# Mutating a nanobody against a RidA family protein

Target, a RidA family protein from Streptomyces flavofungini: MTGDIRRVSSGGPWEESIGYSRAVALPSGLVLVSGCTSVVDGAIDAGTPYQQTLNAFQVAFDALKKVGLGPEHVVRTRMYLTHARDVEDVGRAHKELFDAVRPAASMLIVSGFIDPSLVVEVEVEAYAPPGAGDGA

Starting nanobody (VHH): QVQLQESGGGLVQPGGSLRLSCAASGSISSIVSMGWYRQTPGNQRELVATIILERYPIYADSLKGRFTISRENAENTVYLQMNSLKPEDTAIYYCKYTLPRRGGGSNDYWGQGTQVTVSS

Modelled complex:
């Protein structure tokens, strides 16, 4: 990090209309990724809760890649679900992606998302020490 | 049904290198994870390295820097390059693929294992 806050865009229409970034990287080494849902090639993929979770995290990992990080740098996940019955499928996807990383994690039930076919949204926080990826 | 074929194991001197490969056959449309685990007698299989969502490698901490995982997309093949081998790397190495299942969830597929022996 160069000492400035870096802001990552994924080109989504909501970023302009409500004023947010896909990810924000702080000089401290903390990276915050905005909520991600099941979007594949620019379109909602309303598969099973398991598949939606995999797709949503892939969007988050793609955002981390733009700032030089990856899943191994994830320290916090939050999973927002519309139905408690989906906890096991979402949890299995999380374990398959993160069992080697073991981030702090939360699962929460929410009333819904903008598109009713979406049943899970995920948030990711990642960390790498300042200068760890910089050639000194 | 998916079947895995491992190759590349064998006997090597300390400091040497080996390259393991694992080819998956069958109808595969997407891959949740593909990677390598190892096992010594009396112990559980432990992660060596895995690629999640087809492009994000993760390594066991103790092996980072000596081992490199890679894949060949066109052939559904995962490779493990093992350098600077030590006697404690002696183990049976298993490849594992995790594939999505229709209706949600996933299935794990394991290879038969290939022996790697590092002896002085």
């Amino acid at each position: 990090m160069t000492g400035d806050i870096r802001r990552v865009s994924s080109g989504g229409p909501w970023e302009e209309s409500i004023g947010y970034s896909r990810a924000v990287a702080l000089p401290s080494g903390l990276v915050l990724v905005s909520g991600c849902t099941s979007v594949v090639d620019g379109a909602i993929d309303a598969g099973t809760p398991y598949q939606q979770t995999l797709n949503a995290f892939q969007v988050a990992f793609d955002a981390l890649k733009k700032v030089g990080l990856g899943p191994e740098h994830v320290v916090r996940t939050r999973m927002y679900l519309t139905h408690a019955r989906d906890v096991e499928d979402v949890g299995r996807a999380h374990k398959e992606l993160f069992d080697a990383v073991r981030p702090a994690a939360s699962m929460l039930i929410v009333s819904g998302f903008i598109d009713p076919s979406l049943v899970v949204e995920v948030e990711v926080e990642a960390y790498a020490p300042p200068g760890a990826g910089d050639g000194a | 049904q998916v079947q895995l074929q491992e190759s590349g194991g064998g006997l090597v001197q300390p400091g040497g290198s080996l390259r393991l490969s694992c080819a998956a056959s069958g109808s595969i449309s997407s891959i949740v994870s593909m990677g390598w685990y190892r096992q010594t007698p009396g112990n559980q299989r432990e992660l060596v390295a895995t690629i999640i969502l087809e492009r994000y490698p993760i390594y066991a901490d103790s092996l980072k820097g000596r081992f490199t995982i890679s894949r060949e997309n066109a052939e559904n093949t995962v490779y493990l390059q093992m350098n600077s081998l030590k006697p404690e790397d002696t183990a049976i190495y298993y490849c594992k693929y995790t594939l999505p299942r229709r209706g949600g969830g996933s299935n794990d597929y394991w290879g038969q294992g290939t022996q790697v022996t590092v002896s002085s």

The site lay on the target's helices, where nonpolar L54, F61, P71 and L97 were flanked by charged D62, R92 and E96. The binder's CDR2 covered the nonpolar patch, with CDR1 at target L54 and CDR3 at target R92 and E96.

Numbering is sequential along each chain, and residues are the binder's unless marked as the target's. No design was made or assayed; all structures and outcomes were computed. Each candidate was built on the template, the best design up to that point.

## V32I + G104S

With V32I + G104S made, the binder was predicted to bind worse than the starting template. In CDR1, I32 kept valine's contact with target L54 and also reached E96, while S104 in CDR3 found no steady partner. The pose shifted, and despite new contacts elsewhere, I52 left target F61 and P71, a possible cause of the decline.

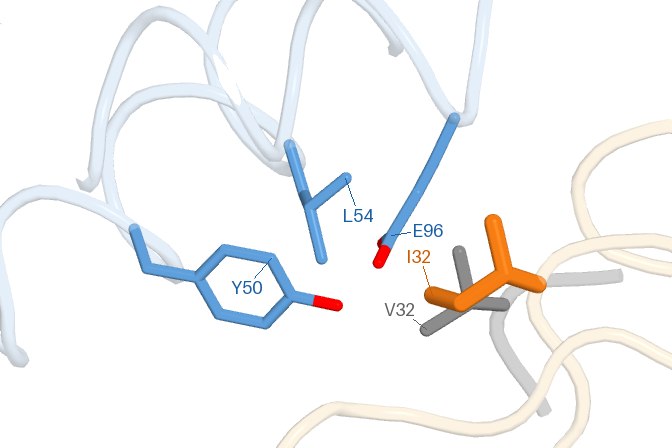
V32I beside target Y50, L54 and E96, with the old side chain gray, the new one orange and target residues blue. These views use one predicted model apiece and draw its polar contacts as dashes; the text goes by what most predictions agree on, which may be fewer bonds.

## Y56F + T98I

Introducing Y56F + T98I improved predicted binding, and this candidate became the template. In CDR2, F56 gave up tyrosine's hydrogen bonds to target D62 but still lay against target F61 and P71. I98 in CDR3 rested on target E96, as threonine had. Both mutations removed a hydroxyl, perhaps making burial cheaper, though their effects were not separated.

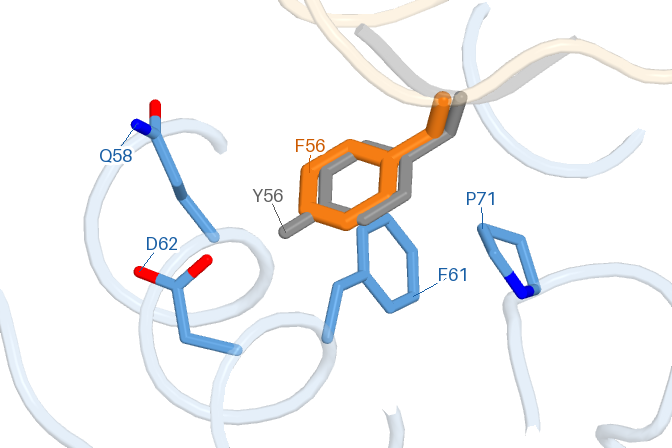
Y56F with target Q58, F61, D62 and P71.

## R55K + G104P

R55K + G104P left a weaker predicted binder and was dropped. K55 preserved the CDR2 salt bridge to target D62, while P104 lost glycine's faint contact with target T48 and Y50. The cost may have arisen nearby, as I52 came away from target F61 and P71, and L53 from target L54.

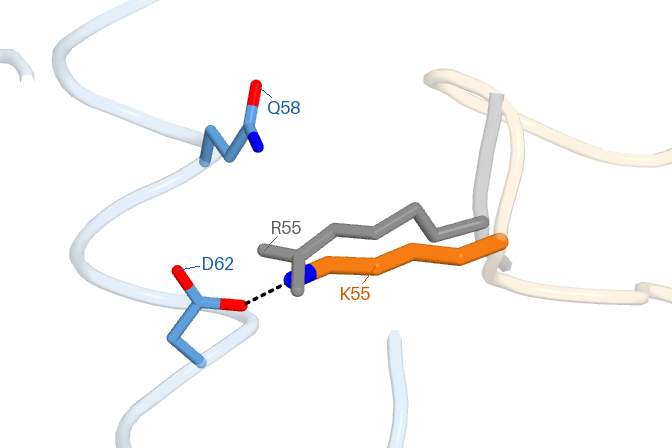
R55K with target Q58 and D62.

## P100F + G104I

In the presence of P100F + G104I, modelled binding appeared essentially unaffected, so the template stayed. In CDR3, F100 settled against target Y50, which proline had only grazed, and I104 made no lasting contact. Two like-charge pairings also disappeared, so the contacts did not explain the lack of gain.

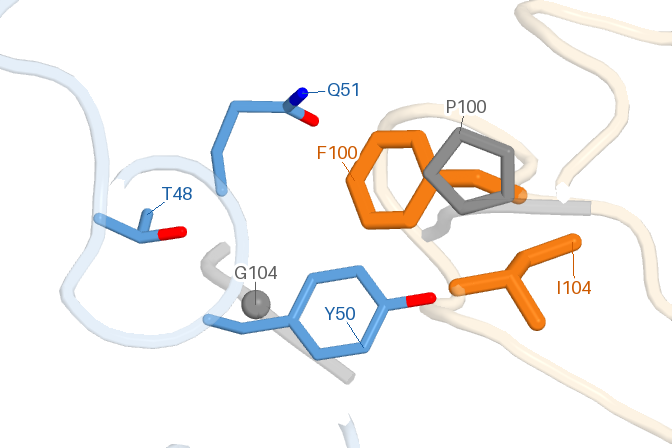
P100F + G104I with target T48, Y50 and Q51.

## S30K + Y59R + G105D

With S30K + Y59R + G105D in place, the target was predicted to be engaged better, and all three were carried forward. Y59 in CDR2 had lacked a steady partner, whereas R59 formed a salt bridge and a backbone hydrogen bond with target E72. Neighbouring I58 gained packing against target P71 and E72. Neither K30 nor D105 held a contact, making arginine the likeliest contributor, although it was not tried alone.

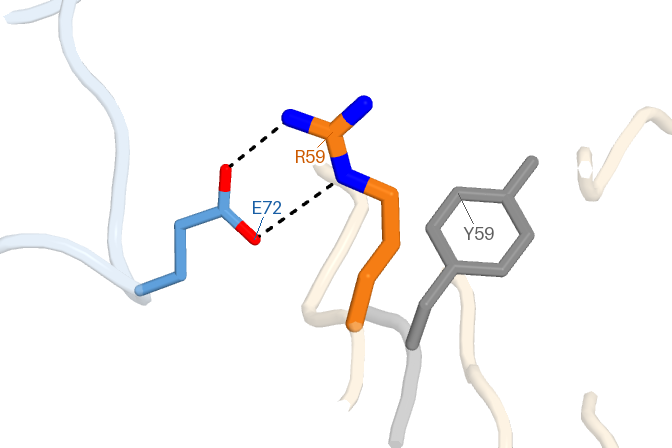
Y59R with target E72.

## I52S + L53N + R55Y

Once I52S + L53N + R55Y was made, the binder was expected to bind far worse, and the template was kept. No reliable pose emerged. I52 and L53 had covered target F61 and L97, and R55 had paired with target D62. Small polar side chains probably suited that greasy patch poorly, and tyrosine could not supply the charge.

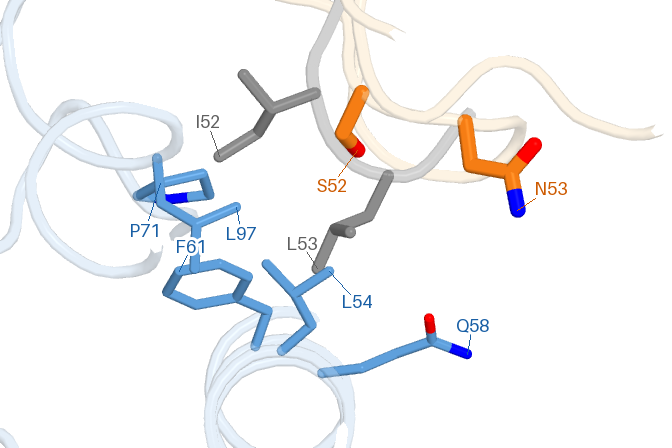
I52S + L53N, overlaid on the template's pose, with target L54, Q58, F61, P71 and L97.

## F56Y + R59Y + I98R

Introducing F56Y + R59Y + I98R severely impaired predicted binding, and none was retained. Y56 regained its hydrogen bonds to target D62, but Y59 only brushed target E72, losing the salt bridge. R98 lay against target E96 without forming one, which suggested a bulky, poorly compensated charge. I52 also lost target F61.

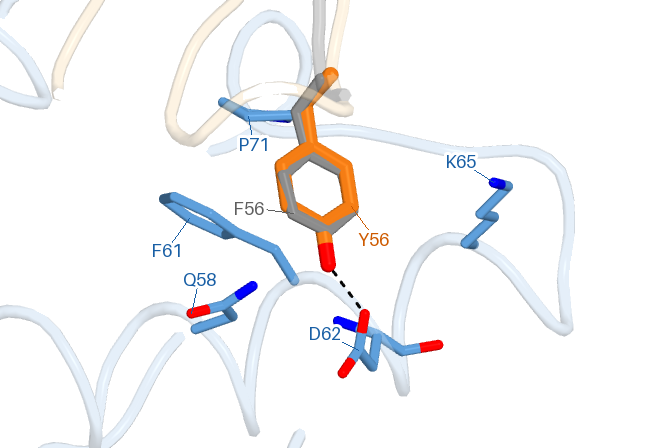
F56Y with target Q58, F61, D62, K65 and P71.

## V32I + F56Y + I98R

V32I + F56Y + I98R left a much weaker predicted binder and was discarded. I32 only skimmed target L54, where valine had packed, and R101 in CDR3 lost target Y50 and R92. Y56 again hydrogen-bonded to target D62, and R98 again lay on target E96. Because R59 was unchanged here, suspicion fell on the shared pair, F56Y + I98R.

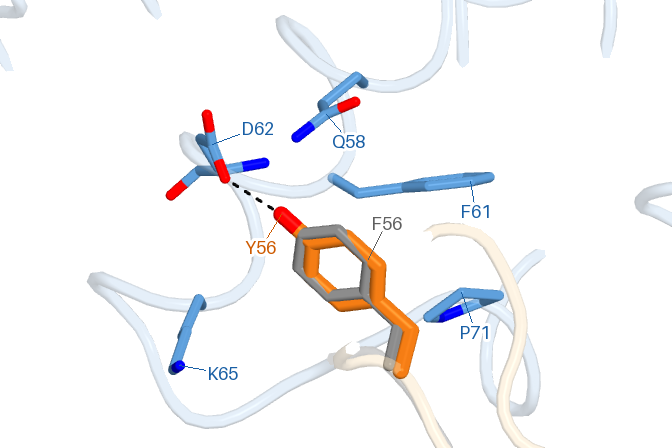
F56Y among target Q58, F61, D62, K65 and P71.

## F56W + I98R

With F56W + I98R present, computed binding appeared greatly diminished, and the template stood. No dependable pose was found. Tryptophan may have been too large for phenylalanine's place against target F61, D62 and P71, but arginine at 98 could equally have been responsible.

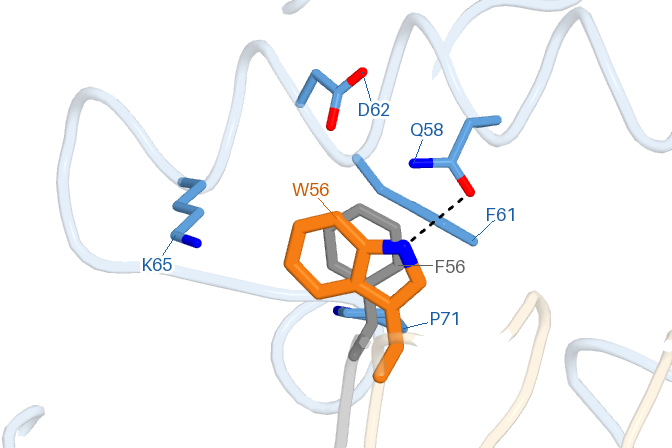
F56W with target Q58, F61, D62, K65 and P71.

## F56L + P57I + L99S

With F56L + P57I + L99S in place, predicted engagement was far poorer than for the template, which remained. The binder could not be placed reliably. Leucine removed the ring lying on target F61 and P71. P57 and L99 had hardly met the target, so replacing them may instead have disturbed the shapes of CDR2 and CDR3.

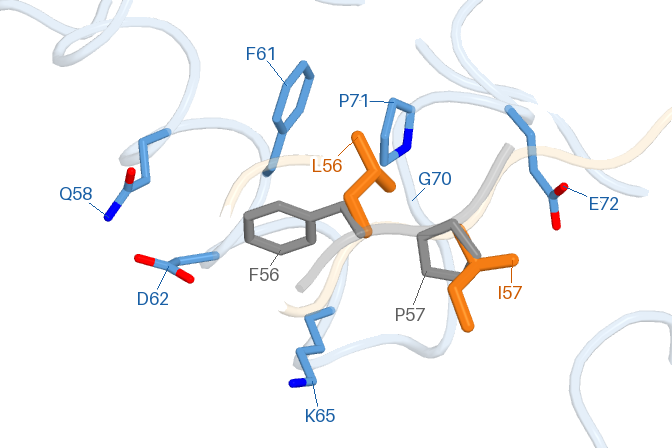
F56L + P57I, overlaid on the template's pose, with target Q58, F61, D62, K65, G70, P71 and E72.

## R59Q + I98L

After R59Q + I98L, the binder was predicted to bind worse, and the pair was set aside. Neutral Q59 lost both of arginine's bonds to target E72, consistent with a need for positive charge there. L98 still touched target E96, but I52 slipped off target F61 and P71, so the cause remained open.

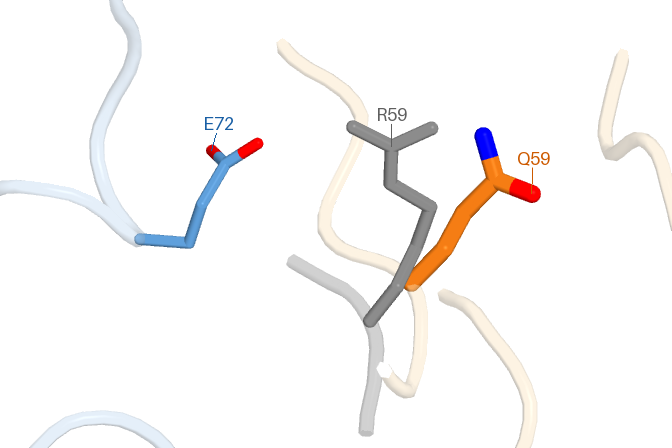
R59Q with target E72.

## L53I + I58V

Introducing L53I + I58V sharply impaired modelled binding, leaving the template unchanged. These conservative mutations yielded no trustworthy pose. L53 had fitted against target Q58, F61 and L97, and I58 against target P71, E72 and V101. Branching and reach apparently mattered here, beyond simple hydrophobicity.

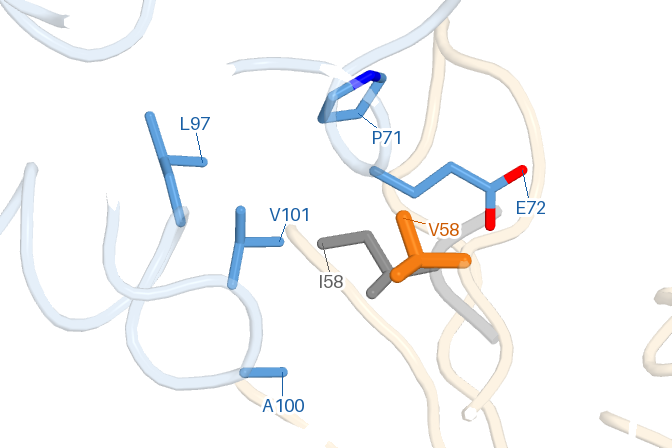
I58V, overlaid on the template's pose, with target P71, E72, L97, A100 and V101.

## I52L + R55T + P57N

I52L + R55T + P57N gave a far weaker predicted binder and was not kept. L52 held target P71 and L97 but lost F61, T55 no longer reached target D62, and N57 only grazed target E72. R59 also lost its bonds to target E72. The loss of both CDR2 salt bridges plausibly explained much of the drop.

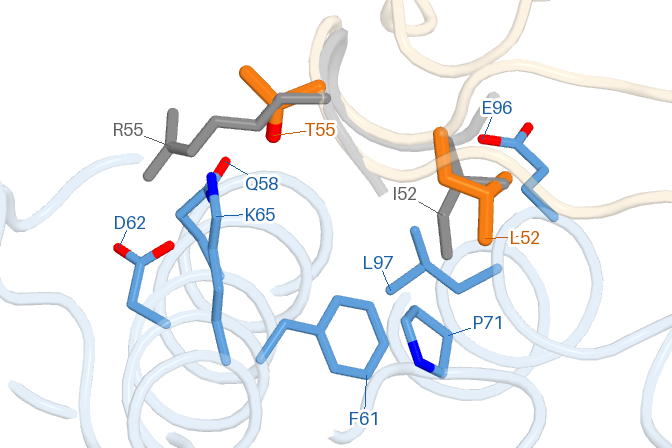
I52L + R55T with target Q58, F61, D62, K65, P71, E96 and L97.

## L53F + I58G

In the presence of L53F + I58G, predicted binding appeared much diminished, and the template stayed. The pose was too uncertain to interpret. Phenylalanine added bulk where leucine had met target F61 and L97, while glycine removed the side chain resting on target P71, E72 and V101 and may have loosened the backbone.

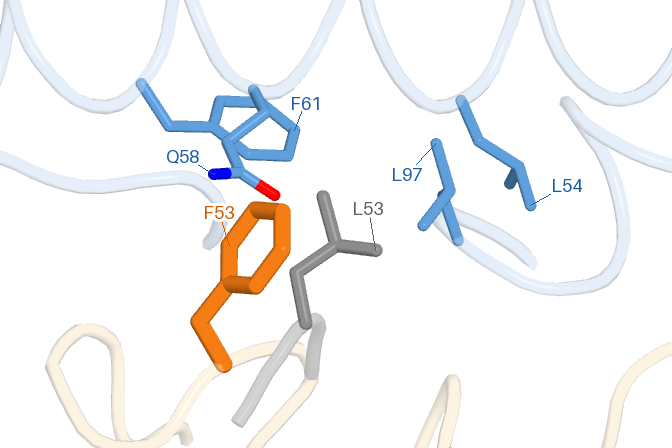
L53F, overlaid on the template's pose, with target L54, Q58, F61 and L97.

## F56E + I98N + R101W

With F56E + I98N + R101W in place, the target was predicted to be engaged far worse, and the candidate was dropped. No credible pose resulted. E56 would have put an acid near target F61 and D62, and N98 a polar group where isoleucine had packed. W101 replaced an arginine that had contacted target Y50 and R92. Any of these could have hurt.

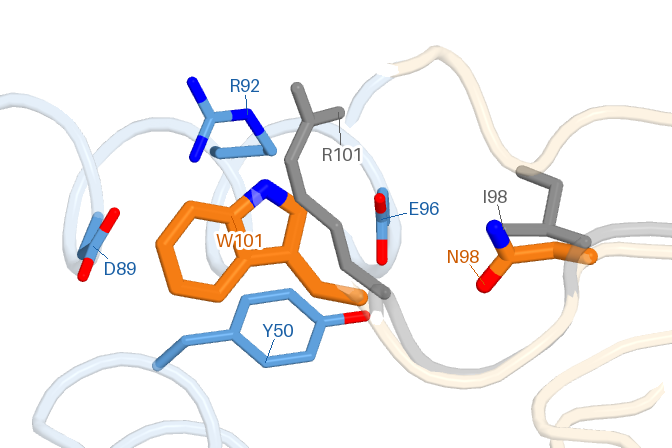
I98N + R101W, overlaid on the template's pose, with target Y50, D89, R92 and E96.

## I52V + L53F

With I52V + L53F made, the binder was predicted to bind better and became the template. V52 kept only a light touch on target F61 and L97, while F53 retained leucine's contacts and added target L54. The smaller valine may have made room for the ring. The earlier L53F + I58G result therefore probably reflected the glycine, or crowding beside I52.

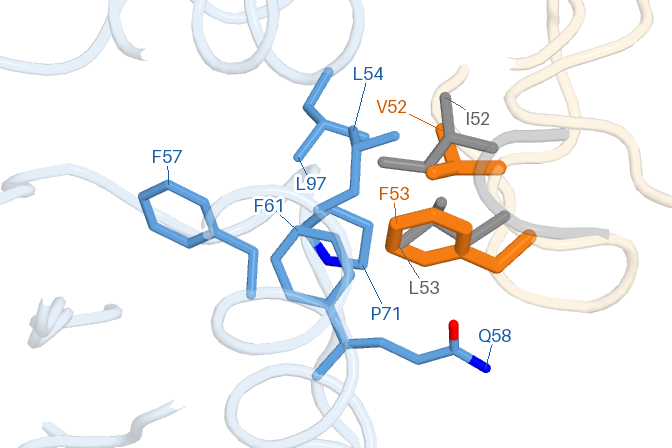
I52V + L53F with target L54, F57, Q58, F61, P71 and L97.

## S30K + I52V + L53F + Y56F + Y59R + T98I + G105D

This last template was the best design overall, with predicted binding far better than the start's.

Final sequence: QVQLQESGGGLVQPGGSLRLSCAASGSISKIVSMGWYRQTPGNQRELVATIVFERFPIRADSLKGRFTISRENAENTVYLQMNSLKPEDTAIYYCKYILPRRGGDSNDYWGQGTQVTVSS

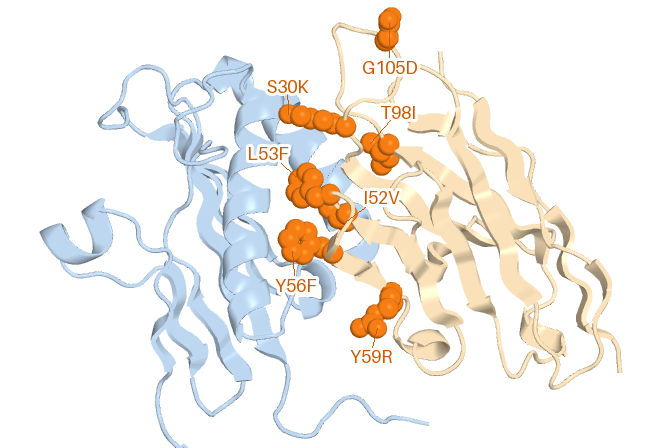
The final complex, with the target pale blue, the binder pale orange and side chains that differ from the start as orange spheres.

The predictions favored an interface carried by CDR2. Its nonpolar centre had phenylalanine at 53, beside a small valine at 52, on target L54, F61 and L97; phenylalanine at 56 on target F61 and P71; and isoleucine at 58 reaching target V101. Arginines at 55 and 59 paired with target D62 and E72. Support came from V32 on target L54, framework L47 on target A100, I98 and N107 on target E96, and R101 on target Y50 and R92.

The predictions disfavored candidates that put small polar or acidic residues in that centre, shortened residue 58, gave up either salt bridge or placed arginine at 98. No candidate replacing G104 brought a gain. Since mutations always came in groups, these preferences were inferred from combinations.